# Side-chain replacements in a nanobody against bacterial cytidine deaminase

An exposed leucine, set among charged residues on a helix of bacterial cytidine deaminase, lay at the centre of the site addressed by this nanobody. Nearby strands and a loop completed the target surface. All structures were computed, and every effect on binding was a judgement drawn from how a structure prediction model rated the interface, with nothing measured.

Target sequence: MSSNGGTTSPGDEDLVRIASLTRQRAYAPYSQYRVGAAIRTRRGKVTAGANVENASYGLTVCAERNAVFQAVNAGEKGFEVIAVVADDLPRPCGACLQVLTEFCEPELRVILASAAGAREVARLADLLPRPFKLEQRD

Starting nanobody sequence: QVQLQESGGGLVQAGGSLRLSCAASGTTLSNNMMGWYRQAPGKEREFVATILGVDLTEYADSVKGRFTISRDNAKNTVYLQMNSLKPEDTAVYYCAVIQLSQFLSRYWGQGTQVTVSS

Predicted complex (target, then binder):
Amino acid sequence: MSSNGGTTSPGDEDLVRIASLTRQRAYAPYSQYRVGAAIRTRRGKVTAGANVENASYGLTVCAERNAVFQAVNAGEKGFEVIAVVADDLPRPCGACLQVLTEFCEPELRVILASAAGAREVARLADLLPRPFKLEQRD
Amino acid sequence: QVQLQESGGGLVQAGGSLRLSCAASGTTLSNNMMGWYRQAPGKEREFVATILGVDLTEYADSVKGRFTISRDNAKNTVYLQMNSLKPEDTAVYYCAVIQLSQFLSRYWGQGTQVTVSS
């Protein structure tokens, strides 16, 4: 540890903490299932989001998408890790994994955490090994 | 330069109370995540409490209902109110700030000793 006034870079546990705190901002009146997410770029920038439900469930936006969309709109690129926190150990849905694949490399680390402290770390490619892709046209 | 100065530690009998303070300089607390951690002899440093923004707080299970984190933005200070202290709470308590306004980074204070006698 650094001496008084020194600095340390936050590790993965700070990211999980940010996701956990952000989870408290979820709008989930229908399911009561609150999820928080925080994504970090390779240069250390973080954005965080929580799920926002809609009565028409197909319009619900998950925490992972809210976090990554915020980063993309801010011009961020090069993501290294995302933390996702829920009451139980969360399983990102296929839609969220597909969105992550659009912007993130297969090596993206996905930290799945429960409120009680359970942890699982996976690579994005392990969670969605063959995502849908389109080639850009000329 | 970010500096954190803890105060308020000391010796207290079990069942007693203490209030720790952490004064920050070189950063503004209102935009950052603040936390309290503790390290007992021979153990790794462990999470105690955190606050983000005005009212987003979390606590370790071992301290829930007994400890309260709060902040005073005008004094740029975060507090840990510790009630119903147990000998198991004996540790060096550290304040941390996790900056969010630039790159995610963490700074530590020097720590303050809390000793709870039976």

Residues were numbered sequentially along each chain, without an antibody numbering scheme. In the starting model, the central leucine, target L21, and its neighbours R17 and I18 were covered by binder residues from CDR1, CDR2, CDR3 and the framework. Salt bridges ran along the helix, joining binder R106 to target D14, binder E58 to target R17, and binder D55 to target R25. CDR3 also reached across to the target's strands around R40, G44 and V46. Each variant was made from the running best and compared with it.

## The CDR3 salt bridge

With R106→S in CDR3, the nanobody was predicted to bind far more weakly. The arginine had paired with target D14, whereas serine is uncharged and much shorter. The variant could not be placed on the target with confidence, so its contacts were unknown, although loss of the salt bridge was a plausible cause. The starting design remained the running best.

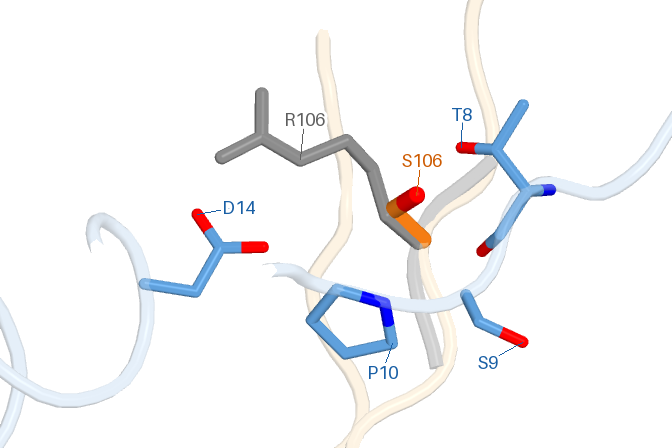
Binder R106→S, laid onto the earlier design's pose, with the old side chain in gray, the new one in orange, and target T8, S9, P10 and D14 in blue. Dashes in these pictures mark polar contacts in a single prediction; only those that persist from model to model count as bonds in the text.

## CDR2 along the target helix

The CDR2 replacement T50→D ranked lower and was dropped. Threonine had rested against target R17 and L21. Aspartate kept only the L21 contact, and binder L100 also lost its packing against target I18. No salt bridge to R17 appeared despite the opposite charges, which suggested that the carboxylate sat beside a hydrophobic surface without a partner to compensate for the water it shed.

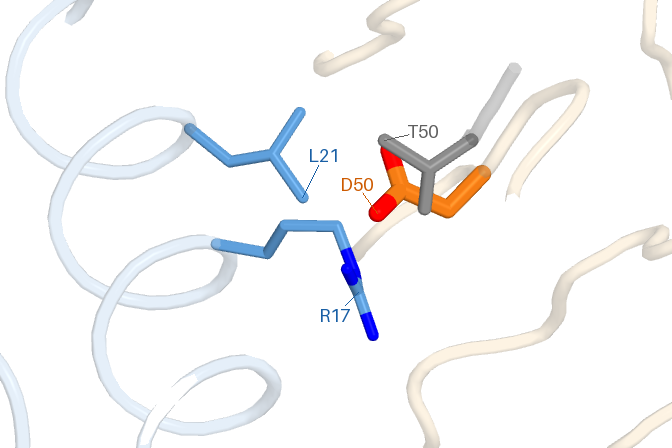
Binder T50→D beside target R17 and L21.

Computed binding went up with T50→A, which became the running best. Alanine stayed against target R17 but no longer reached L21, so the gain did not come from an added contact. Taken with the aspartate result, this suggested that the position suited a small nonpolar side chain, perhaps because it kept polar groups away from the leucine and left room for neighbouring binder residues.

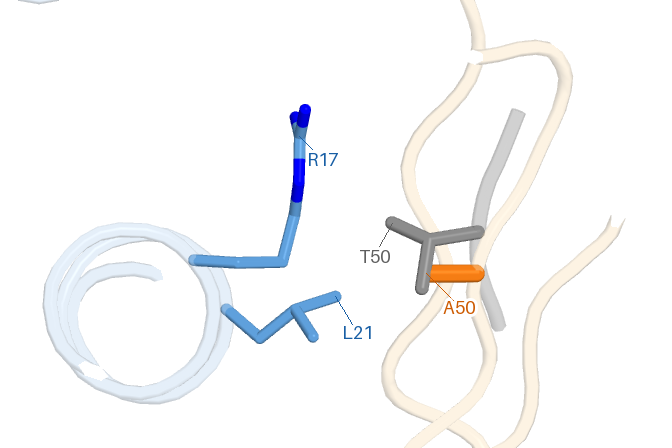
Binder T50→A beside target R17 and L21.

Further along CDR2, T57→I left computed binding about the same and was not kept. Both residues hydrogen-bonded to target Q24 through their backbone. Such a bond does not require a particular side chain, which probably explained why a hydrophobic residue could stand in for a polar one.

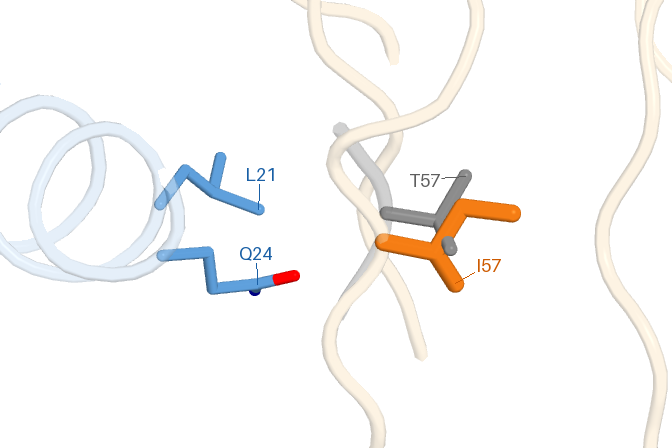
Binder T57→I with target L21 and Q24.

## CDR3 between the strands and the helix

The CDR3 variant S101→N ranked level with the running best, and serine was retained. Serine had only grazed target K45, and asparagine brushed K45 and V46 just as lightly. Exchanging one small polar residue for another apparently mattered little at so peripheral a position.

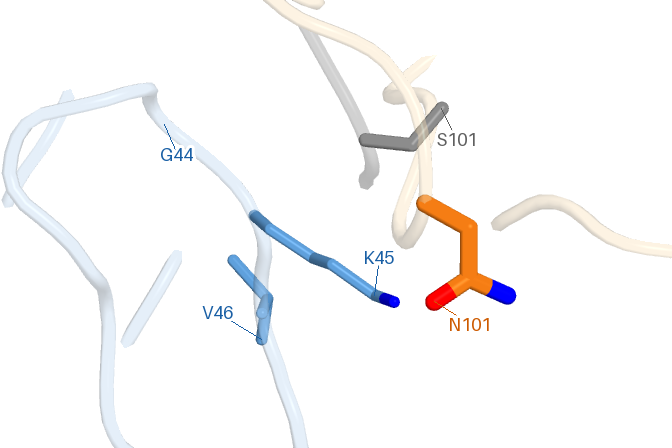
Binder S101→N near target G44, K45 and V46.

The variant carrying I98→T, near the start of CDR3, was expected to be a stronger binder. Isoleucine had presented a purely hydrocarbon side chain to target D14. Threonine, which is similarly branched, preserved the packing and added a hydrogen bond to that aspartate. Giving the charged group a polar partner was the likely benefit, and the replacement joined T50→A in the running best.

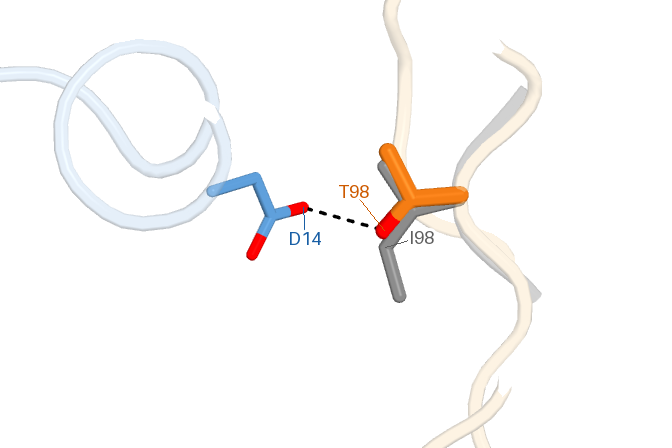
Binder I98→T next to target D14.

## The two ends of the helical patch

Computed binding went down with D55→N in CDR2, and the replacement was discarded. Aspartate had formed a salt bridge with target R25, while asparagine made no lasting contact with the target. Because the two side chains are nearly the same size and shape, the comparison pointed to the negative charge as the useful feature.

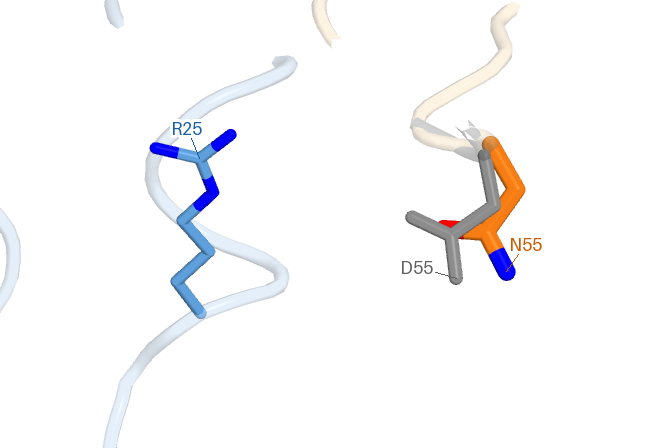
Binder D55→N with target R25.

At the next CDR2 position, L56→H ranked far lower. Leucine had lain against target L21, Q24 and R25, but histidine only skimmed Q24, and the nanobody shifted on the target. Binder M33 lost its packing against target D14, I18 and L21. New contacts from binder Y37 to target D14 and from binder L52 to target R17 evidently did not compensate. A flat, polar ring seemed a poor match for the surface formed by the target leucine and the aliphatic stems of its neighbours, and binder L56 was kept.

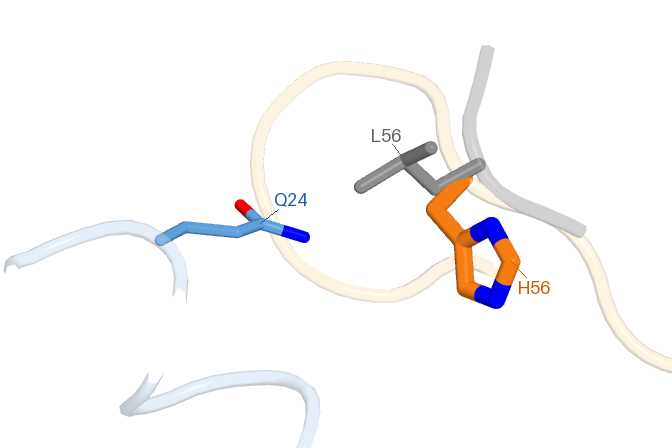
Binder L56→H near target Q24, with the old binder laid onto the new pose.

Back in CDR3, the T98→Y variant was predicted to bind much more weakly, so threonine stayed. Like threonine, tyrosine both touched target D14 and hydrogen-bonded to it, and binder R106 even gained packing against the same residue. These contacts did not explain the drop. One possibility was that the large ring fitted poorly in a space that had accepted isoleucine and threonine.

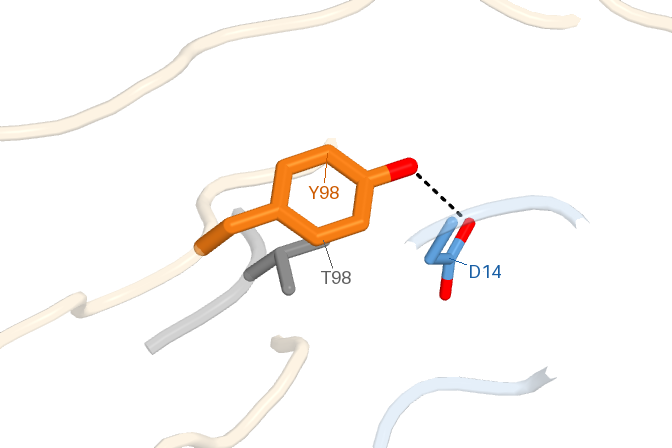
Binder T98→Y next to target D14.

With L56→V in CDR2, computed binding went down sharply, and the running best was unchanged. Valine made only a glancing contact with target Q24, where leucine had also covered L21 and R25. The pose moved again, and binder M33 came away from target D14, I18 and L21. In the new arrangement, binder Y37 engaged target D14, and binder N31 made a backbone hydrogen bond to target R25. Valine is hydrophobic but shorter than leucine, so the two replacements at this position together implied a need for leucine's reach and shape.

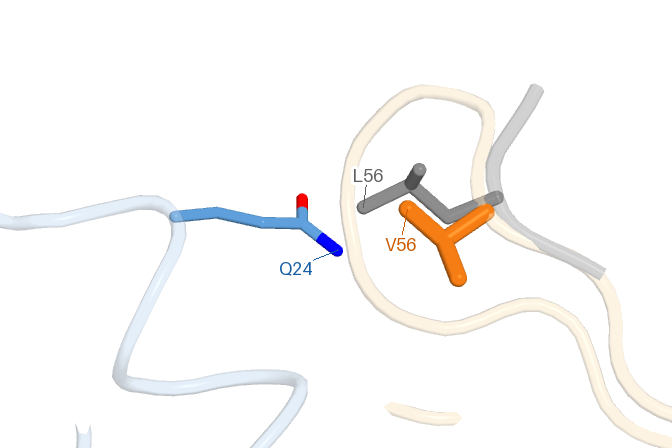
Binder L56→V near target Q24, with the old binder superposed on the new pose.

## The C-terminal side of CDR3

The L104→Y variant was expected to be a weaker binder and was set aside. Leucine had packed against target R40 and V46 while its backbone hydrogen-bonded to that of target G44. Tyrosine touched the same residues but lacked the hydrogen bond. The bulkier ring may have disturbed the way this stretch of CDR3 lay against the target strand.

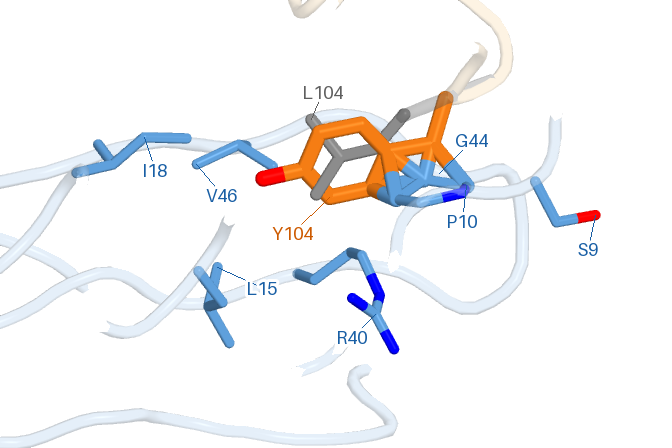
Binder L104→Y among target residues including L15, R40, G44 and V46.

The replacement R106→F ranked far below the running best and was not adopted. Phenylalanine gave up the salt bridge to target D14, instead packing against target P10 and D14 and forming a main-chain hydrogen bond with target T8. The nanobody shifted much as it had with L56→H: binder Y37 met target D14, binder L52 met target R17, and binder M33 left target D14, I18 and L21. Since neither a small polar residue nor a large aromatic one could substitute for arginine, its charge pairing probably helped to set the pose.

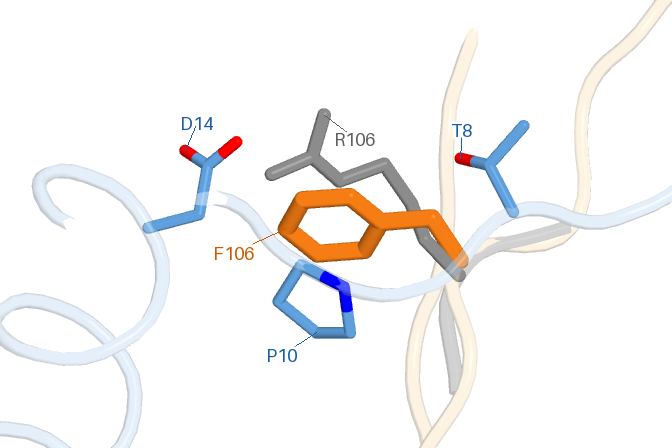
Binder R106→F with target T8, P10 and D14, the old binder laid onto the new pose.

With S105→K, between those two positions, the nanobody was predicted to bind more tightly. Neither serine nor lysine held a steady contact with the target, so direct interactions did not account for the gain. An effect on loop conformation or longer-range electrostatics was possible but untested. The replacement was carried forward alongside T50→A/I98→T.

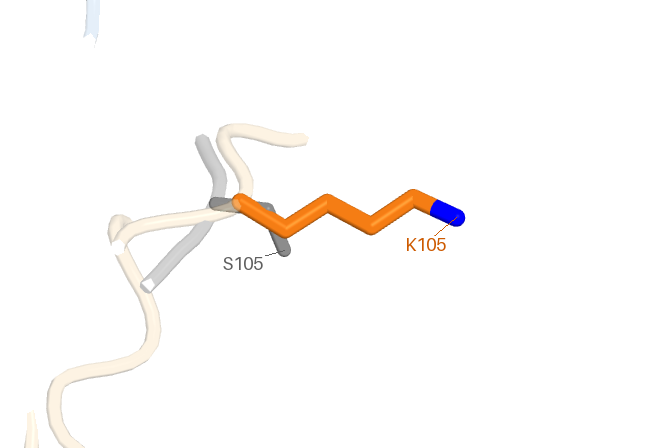
Binder S105→K, with no target residue close enough to be drawn.

## CDR1 and CDR3 around target I18

The CDR1 replacement M33→Y sent computed binding far down and was rejected. Methionine had stretched across target D14, R17, I18 and L21, on successive turns of the helix. No reliable pose emerged for the tyrosine variant, so its contacts could not be assessed. A flexible, unbranched side chain could presumably follow this surface in a way that a rigid ring could not.

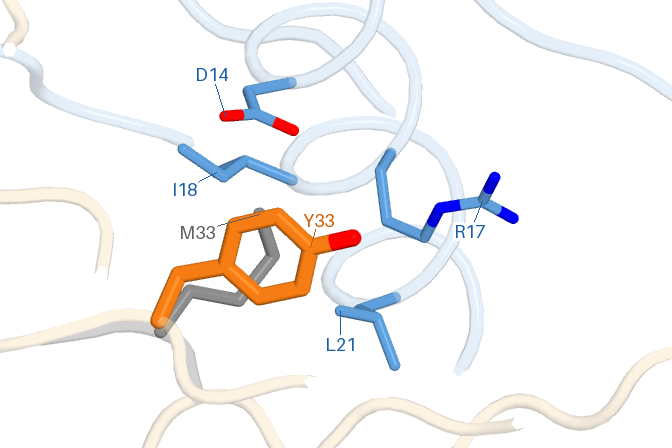
Binder M33→Y, laid onto the earlier design's pose, with target D14, R17, I18 and L21.

The CDR3 variant L100→M was predicted to bind about as tightly as the running best, which kept its leucine. Both side chains lay against target I18 and V46, and both residues made a backbone hydrogen bond with the main chain of V46. This hydrophobic patch appeared to accept either of these similarly sized nonpolar residues.

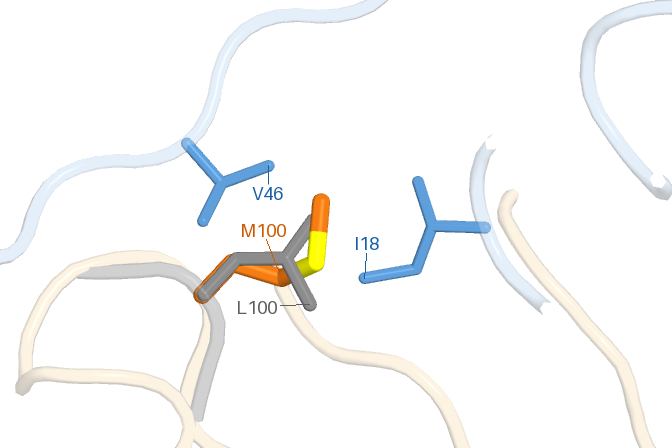
Binder L100→M against target I18 and V46.

## The interface as a whole

The best design overall carried T50→A/I98→T/S105→K. It was expected to be a far stronger binder than the starting nanobody, and its interface was predicted with confidence.

Final nanobody sequence: QVQLQESGGGLVQAGGSLRLSCAASGTTLSNNMMGWYRQAPGKEREFVAAILGVDLTEYADSVKGRFTISRDNAKNTVYLQMNSLKPEDTAVYYCAVTQLSQFLKRYWGQGTQVTVSS

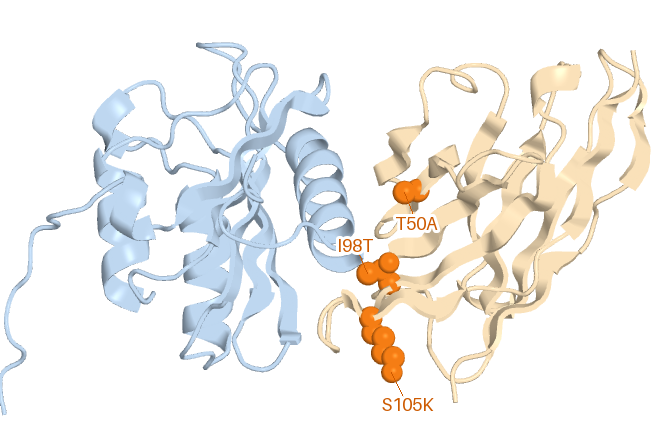
The whole final complex, with the target in pale blue, the binder in pale orange, and the side chains of T50→A/I98→T/S105→K as orange spheres.

The predictions favored a binder that covered the hydrophobic middle of the target helix with well-fitted aliphatic side chains. On the binder, this meant a flexible methionine at position 33, a full-length leucine at 56 and a small alanine at 50. Around that core, they favored partners for the target's charges: binder R106 and the compact hydrogen-bonding T98 for target D14, and a negative residue at binder position 55 for target R25. Binder F47 and E58 also met target R17, and binder L52 met target L21, although these positions were never varied.

Against the target's strands, the favored CDR3 had leucine or methionine at position 100 and leucine at 104. In the final model, binder L104 packed against target G11, L15, R40 and V46, while backbone hydrogen bonds joined binder L100 to target V46 and binder Q102 and F103 to target G44. Binder positions 57 and 101 tolerated the replacements tried, and lysine was preferred to serine at 105 for no evident structural reason.

The changes to avoid in the binder, according to the predictions, were aromatic rings at positions 33, 56, 98, 104 and 106, a shorter side chain at 56, a carboxylate at 50, and removal of the charge at 55 or 106.